# Substitutions in a minibinder against the sulfhydryl oxidase ALR

The target was the metazoan FAD-linked sulfhydryl oxidase ALR.

Target sequence: MPSHEEEDKPCRACTDFKTWAKQQKPKKITISPPNEPSLQKRKDCPLDKDELGRSTWGLLHSMASYYPEKPTTSQSQDMAKFFNIFAQFYPCEPCALDFQEDIKKNPPKTKSREELAKWLCERHNTVNIKLDKPVFDCSKVHERWLDGWSDGSCD

Starting binder sequence: GLREFRAQLAEAARERLDFEARARKRFRRRLRKRLAEGLTREDLAELVRLYRADLRRIAGIHRINVRRAIEEFERDVAEARRTGRPLN

Co-folded model of the target and the binder:
């Protein structure tokens, strides 16, 4: 009759798991001493992906909001060039490639502030849809990025 | 040309006035809300600080737009010299 102790002690697979588990340090609950403040994350750290995305959209929408209503020819050409170059340097390769493809199909509309702001809002919504986020109402783009909400909630 | 340059300077001026009007509207909206809630000296100082920051940004954008208009005009002058065509 085989020993149950041998069956209860799996050979190589169980040993490998136990060896692996010993190499994995359990996460300890750290209890701070009384009266010592808890550790907080610093604010002056490298941006993670979500923080970078939010900051980048804030920059781009602010640029669109302050873009001239009647730009010069060179301003219009340079803004279109900016978006194409920006798409090549954004430090998230899948994000950058997706944006490059999207703006190839939908070139920047740079002949006025209104067209640029709407165009950018539409590009932002293609990303929102991919991330399963709510679609933004682009008729409110100036309230969101330039004027503040008319109900005073930014005040 | 010269006609286009003059038009671009006039447009930059109109843009500046529009943004300044937006900044005043924001300031008045914020002030009205704080008055309804009980305006403090600290609240007023913050609203003035925000308004001044708006005006500084608007002045900077105006300088950028004027510089771009000047640069475009300088390119027109250089092109006119190369081709012998009259400016505007």
């Amino acid at each position: 009759m085989p020993s149950h102790e041998e069956e209860d002690k799996p050979c190589r697979a169980c040993t490998d798991f136990k060896t692996w588990a010993k190499q994995q340090k359990p996460k300890k609950i750290t209890i701070s001493p009384p009266n010592e403040p808890s550790l907080q994350k610093r604010k002056d750290c490298p941006l993670d992906k979500d923080e970078l995305g939010r900051s980048t959209w804030g920059l781009l929408h602010s640029m669109a909001s302050y873009y001239p209503e009647k730009p010069t020819t060179s301003q219009s050409q340079d803004m279109a060039k900016f978006f194409n170059i920006f798409a090549q340097f954004y430090p998230c390769e899948p994000c950058a490639l997706d944006f490059q493809e999207d703006i190839k199909k939908n070139p920047p509309k740079t002949k006025s502030r209104e067209e640029l702001a709407k165009w950018l809002c539409e590009r932002h919504n293609t990303v929102n849809i991919k991330l399963d986020k709510p679609v933004f109402d682009c008729s409110k783009v100036h309230e969101r990025w330039l004027d503040g909400w008319s109900d005073g909630s930014c005040d | 040309g010269l006609r286009e340059f003059r038009a671009q300077l006039a447009e930059a001026a109109r843009e500046r006035l529009d943004f300044e009007a937006r900044a005043r509207k924001r300031f008045r909206r914020r002030l009205r809300k704080r008055l309804a809630e009980g305006l403090t000296r600290e609240d007023l100082a913050e609203l003035v600080r925000l308004y001044r920051a708006d005006l500084r940004r608007i002045a900077g954008i105006h300088r950028i737009n004027v510089r771009r208009a000047i640069e475009e005009f300088e390119r027109d002058v250089a092109e006119a010299r190369r081709t012998g065509r009259p400016l505007n």

Every structure and binding outcome here was predicted by computation, and none was measured.

## 1. E15K, R34M and E72T

Once E15K, R34M and E72T were introduced into the binder, its predicted interaction with the target weakened sharply. In the starting design, E15 formed a salt bridge with target R113, R34 hydrogen-bonded to the backbone of target D155, and E72 hydrogen-bonded to target T72 and S74. The variant could not be placed reliably on the target. A lysine facing an arginine may have been repelled, but the substitutions were not separated. The starting design remained the parent sequence.

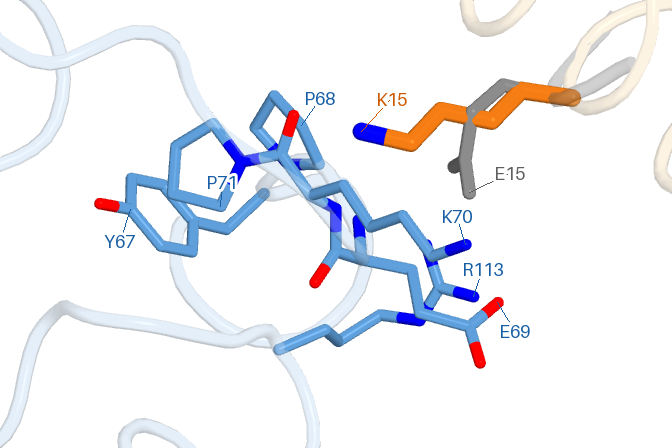
E15K laid onto the earlier pose, with the old side chain in gray, the new one in orange, and target residues including E69 and R113 in blue. The close-ups each come from a single predicted structure, whose polar contacts are dashed; the text goes by what most predictions agree on, which may be fewer bonds.

## 2. E15F

E15F amounted to a downgrade in predicted binding. Phenylalanine could not replace the salt bridge that this position on the binder's first helix had made with target R113. No dependable pose emerged, so it was unclear whether the bulky ring added to the likely cost of losing the charge. The substitution was dropped.

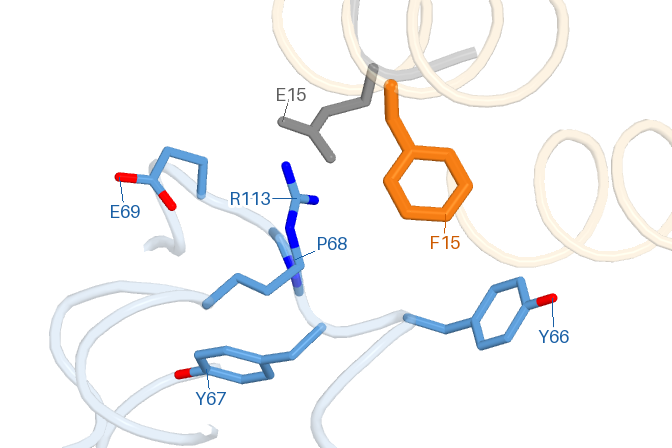
E15F beside target Y66, Y67, P68, E69 and R113.

## 3. R22I, R29T and N65L

When R22I, R29T and N65L were introduced into the parent sequence, modelled binding was greatly weakened. Binder R22 had paired with target D147, while binder R29 had paired with target D155 and hydrogen-bonded to the D147 backbone. On the binder's second helix, N65 had hydrogen-bonded to target Q75. Removing positive charges opposite an acidic loop was a plausible cause, as was losing the polar amide, but the variant's pose was too uncertain to interpret. None of the three was kept.

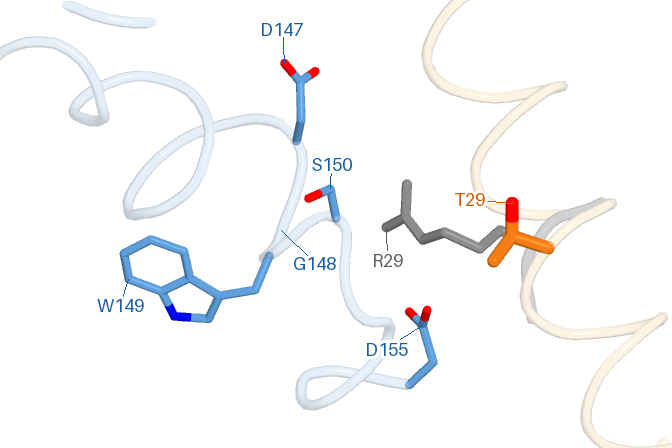
R29T laid onto the earlier pose, with target D147, W149, S150 and D155.

## 4. E11A

For E11A, the computed result was an improvement on the parent sequence. Glutamate and alanine each rested against target K70, and the glutamate had formed no salt bridge with it. Elsewhere, binder N65 gained contact with target P68, and binder R34 lost its hydrogen bond to the backbone of target D155. Alanine may have helped by favoring the helix and removing a charge that contributed little. E11A was carried forward.

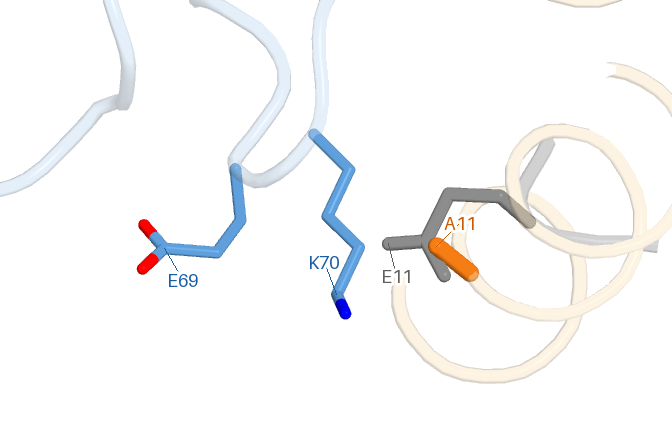
E11A next to target E69 and K70.

## 5. Q8H, I58A and H62A

Once Q8H, I58A and H62A were introduced, the predicted interaction persisted essentially unaltered. Histidine at binder position 8 kept the glutamine's contact with target T72 and also reached target K70, hydrogen-bonding to its backbone. Binder positions 58 and 62 had no consistent contact with the target before or after. Either the new contacts were worth little or the alanines offset them. The parent sequence was retained.

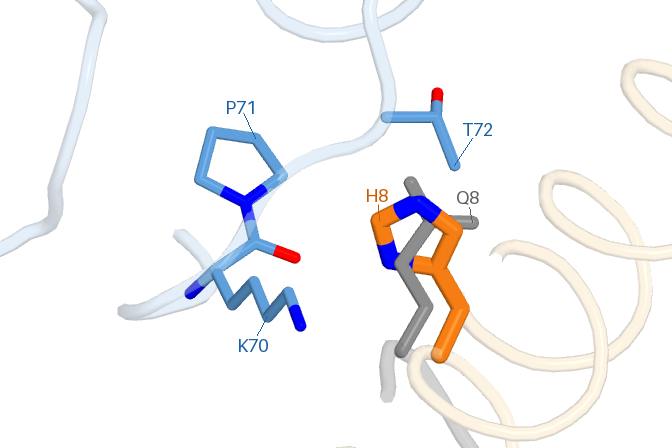
Q8H alongside target K70, P71 and T72.

## 6. R22Y, I61V and E72Q

Together, R22Y, I61V and E72Q were a severe downgrade to expected binding. In the parent sequence, R22 lay against target L146 and paired with D147, I61 touched target Y66, and E72 hydrogen-bonded along target T72, T73 and S74. The variant neutralized the charged pair of positions and shortened the hydrophobic side chain. It yielded no trustworthy pose, and the damage could not be assigned to any one substitution. It was set aside.

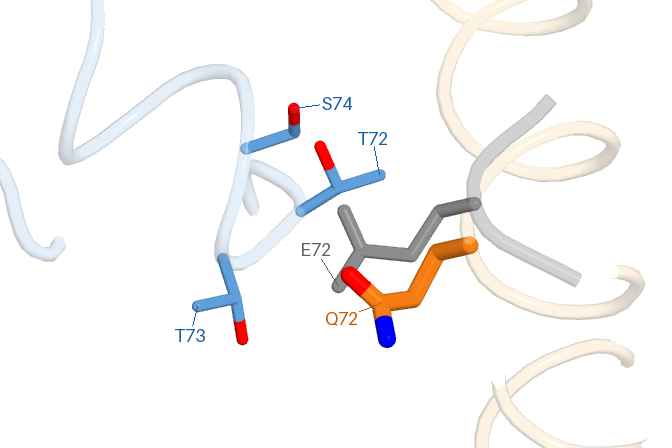
E72Q opposite target T72, T73 and S74.

## 7. E15D

When E15D was introduced into the parent sequence, predicted binding was improved. Like glutamate, aspartate formed a salt bridge with target R113 and a hydrogen bond to the backbone of target E69, so the contacts did not explain the gain. One possibility was that the shorter side chain gave up less freedom in holding its carboxylate in place. E15D joined E11A in the parent sequence.

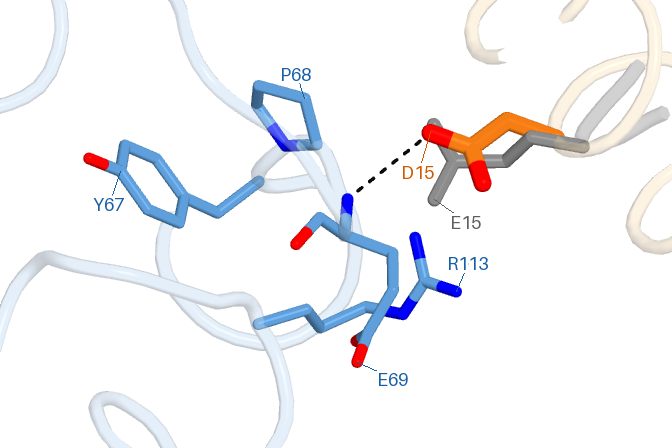
E15D with target Y67, P68, E69 and R113.

## 8. R68P

The prediction for R68P was a regression from the parent sequence. The binder's arginine had hydrogen-bonded to target S74, paired with target D78 and leaned on target Q75, whereas proline kept only the Q75 contact. Binder R29 and N65 gained contacts, but Q8 lost target T72, F19 lost target L146, and R57 lost its hydrogen bond to target Y66. Proline lacks the backbone amide hydrogen that a helix relies on, so these scattered changes may have reflected a distorted second helix. R68P was not kept.

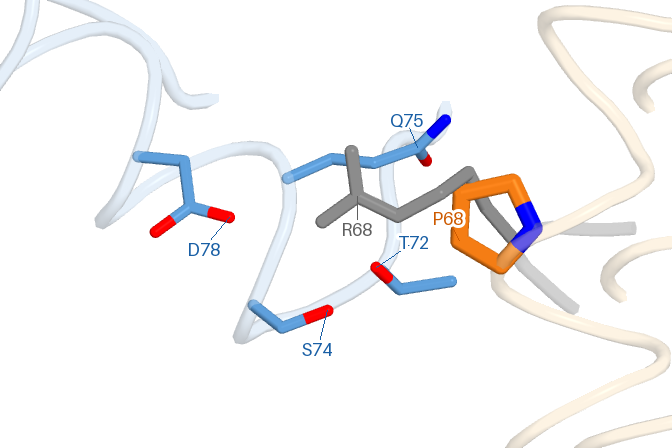
R68P near target T72, S74, Q75 and D78.

## 9. R29L, K33N and N65D

Once R29L, K33N and N65D were in place, the modelled interaction weakened drastically. Binder L29 touched target G152 and D155 but lacked the arginine's salt bridge to D155 and its hydrogen bond to the D147 backbone. Binder N33 hardly reached target G152 and D155, whose backbones the longer lysine had hydrogen-bonded. Binder D65 kept the asparagine's contacts, and E72 gained some with target T72 and T73. This pointed to a lost grip on the target's acidic end, although the new charge at binder position 65 could also have mattered. The variant was discarded.

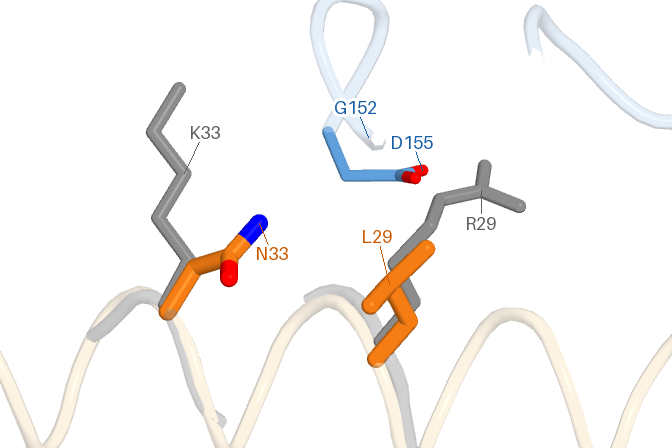
R29L and K33N by target G152 and D155, with the old binder laid onto the new pose.

## 10. A7E, R57M and R68A

The combination of A7E, R57M and R68A was an upgrade to predicted binding. Binder position 7 only grazed target K70 with either side chain. Binder M57 stayed against target Y66 without the arginine's hydrogen bond, and A68 stayed against target Q75 while giving up S74 and D78. Hydrogen bonds from binder K33 to the target D155 backbone and from binder E72 to target S74 also disappeared.

These losses did not account for a gain. Methionine may have suited the tyrosine ring, and alanine may have steadied the helix, but neither was tested alone. The result did suggest that R68P had suffered more from the proline than from the missing arginine. All three substitutions were carried forward.

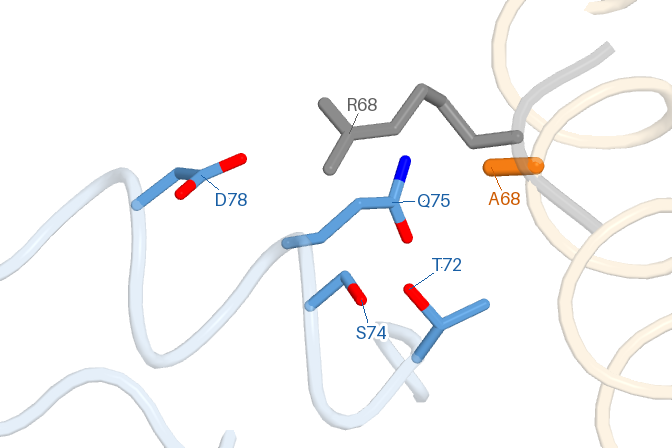
R68A near target T72, S74, Q75 and D78.

## 11. D15K

When D15K was introduced into the parent sequence, computed binding was much weakened. The salt bridge to target R113 and the hydrogen bond to the target E69 backbone were gone, leaving a positive lysine close to R113. Binder R22 also ended up near that arginine, and binder F19 lost contact with it. Turning attraction into repulsion was the likely cause, and the aspartate stayed.

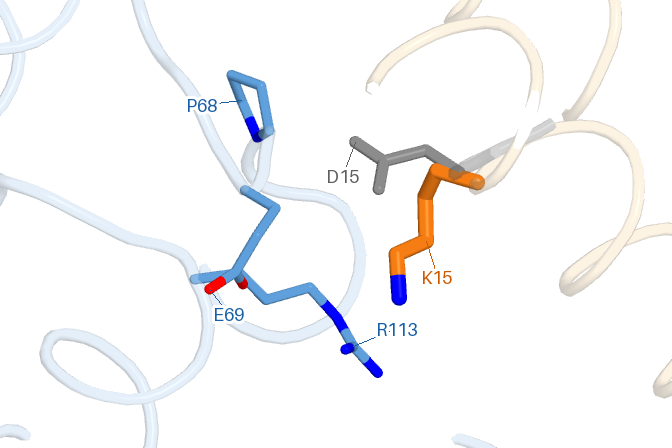
D15K facing target P68, E69 and R113.

## 12. D54E, L55M and H62P

For D54E, L55M and H62P, predicted binding fell below that of the parent sequence. None of these binder positions had engaged the target steadily. Afterward, E54 merely brushed target Y66, while binder R26 gained a salt bridge with target D147, so direct contacts offered no explanation. Because alanine had been tolerated at position 62 in variant 5, a proline within the second helix was the leading suspect, though it was not isolated. The parent sequence stood.

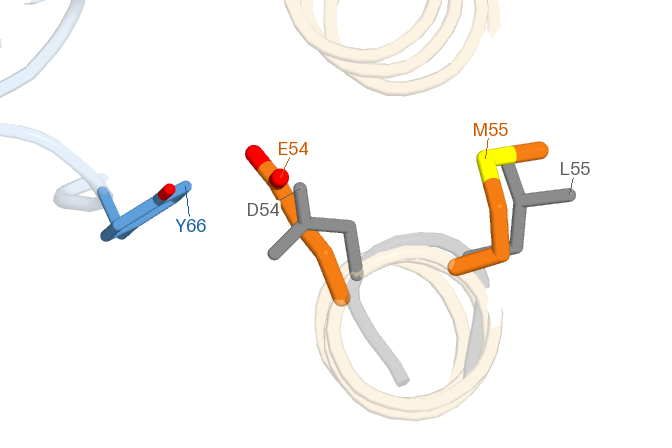
D54E and L55M with target Y66.

## 13. L50A

Once L50A was introduced, the modelled interaction held about level. Neither side chain at this position on the binder's second helix made lasting contact with the target. Binder R30 lost its salt bridge to target D155 at no evident cost. L50A was not adopted.

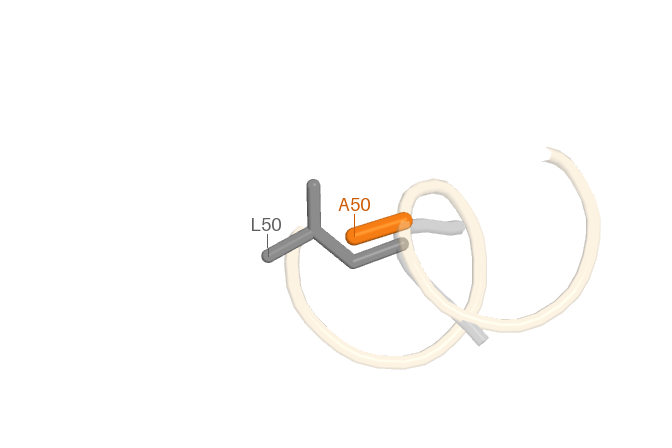
L50A on the binder, with no target residue close enough to be drawn.

## 14. Q8S, D15R and A69T

Q8S, D15R and A69T added up to a major downgrade in predicted binding. Binder Q8 had rested on target T72, which A69 had scarcely reached, and D15 had engaged target E69 and R113. No convincing pose was obtained for the variant. By analogy with D15K, an arginine opposite target R113 could have been enough to explain the decline, though the other substitutions may have contributed. None was retained.

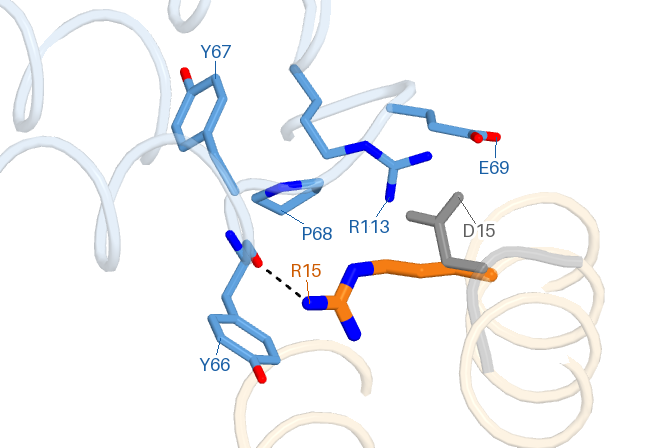
D15R beside target Y66, Y67, P68, E69 and R113.

## 15. F19T

When F19T was made in the parent sequence, expected binding dropped steeply. The phenylalanine on the binder's first helix had lain against both Y66 and R113 of the target, whereas threonine reached only Y66. Binder R29 also stopped packing against target D155. A small, polar side chain probably could not cover the same surface as the aromatic ring, and threonine's branching also tends to disfavor helices. F19 was kept.

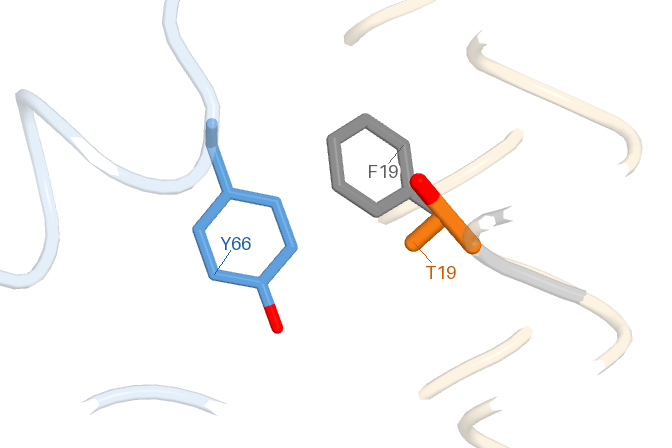
F19T at target Y66, with the old binder laid onto the new pose.

## 16. R30H

R30H registered no real change from the parent sequence in predicted binding. Histidine remained against target D155, with a hydrogen bond replacing the salt bridge. Binder R26 gained contact with target D147, and binder K33 regained its hydrogen bond to the target D155 backbone. As with L50A, the salt bridge from position 30 appeared dispensable. The parent sequence kept its arginine.

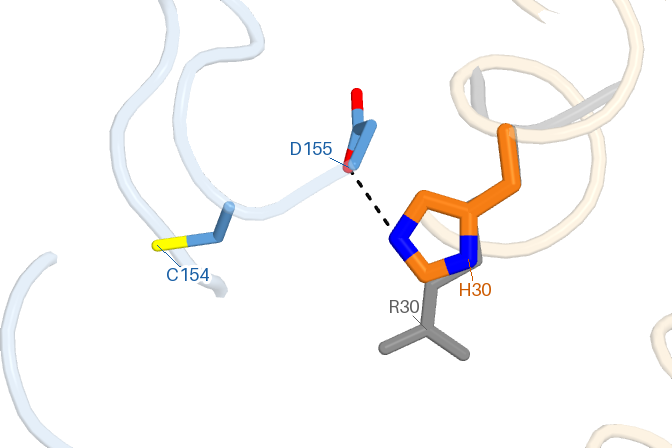
R30H next to target C154 and D155.

## 17. A11E

Once A11E restored the starting glutamate, the predicted interaction weakened. Alanine had touched only target K70, while the longer side chain also pressed against target E69 and still formed no salt bridge with the lysine. Bringing acidic side chains together may have been unfavorable. The outcome agreed with variant 4 in a different sequence background, and alanine was retained.

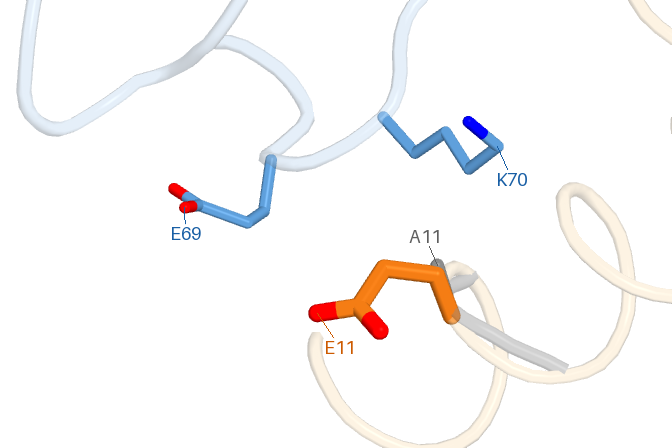
A11E next to target E69 and K70.

## 18. D15L

D15L counted as a downgrade to modelled binding. Leucine sat against target E69 and R113 but could form neither the hydrogen bond nor the salt bridge. Binder R22 came close to the like charge of target R113, while binder K33 gained a hydrogen bond to the target D155 backbone. The penalty was smaller than for D15K, consistent with lost attraction costing less than outright repulsion. D15L was dropped.

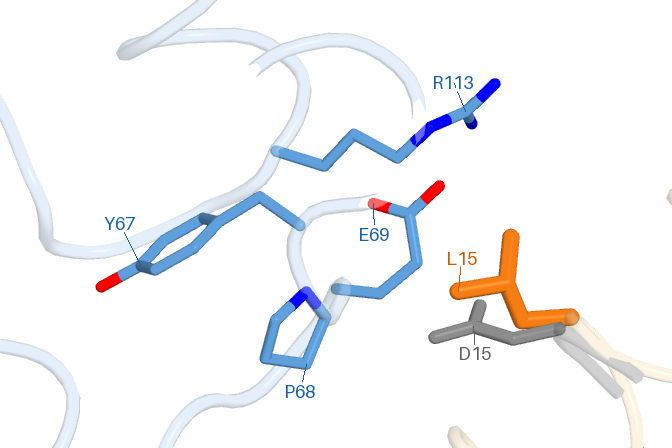
D15L with target Y67, P68, E69 and R113.

## The top-ranked design

Variant 10 was the best overall, carrying A7E, E11A, E15D, R57M and R68A relative to the start. Its predicted binding was far better than that of the starting design, and its interface was modelled with confidence.

Final binder sequence: GLREFREQLAAAARDRLDFEARARKRFRRRLRKRLAEGLTREDLAELVRLYRADLRMIAGIHRINVRAAIEEFERDVAEARRTGRPLN

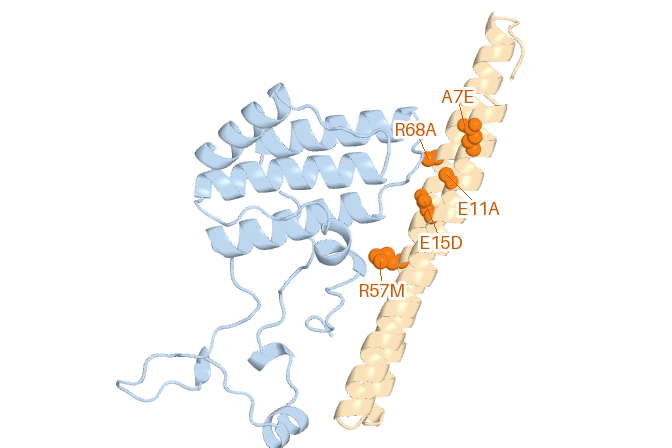
The whole final complex, with the target in pale blue, the binder in pale orange, and side chains that differ from the start as orange spheres.

## What the target wanted from a binder

The clearest preferences lay on the binder's first helix. The predictions favored an acidic residue at position 15, opposite target R113 and the E69 backbone, with aspartate ahead of glutamate. They also favored phenylalanine over threonine at position 19, against target Y66 and R113, and alanine over glutamate at position 11, beside target E69 and K70.

Farther along that helix, long basic side chains at 22, 29 and 33 were favored opposite the target's acidic loop from D147 to D155, although this evidence came only from combined substitutions. Binder R26 hydrogen-bonded to the target L146 backbone but was never varied, and position 30 accepted histidine.

On the second helix, the best-ranked arrangement placed hydrophobic M57 and I61 on target Y66, polar N65 and small A68 at target Q75, and E72 by target T72 and T73. These choices also rested on combined substitutions. Binder positions 50, 58 and 62 made no steady contact and tolerated alanine.

The predictions argued against a hydrophobic residue or, above all, a positive charge at binder position 15. They also disfavored a small polar residue at 19, removal of the basic residues at 22, 29 and 33, and proline within the second helix.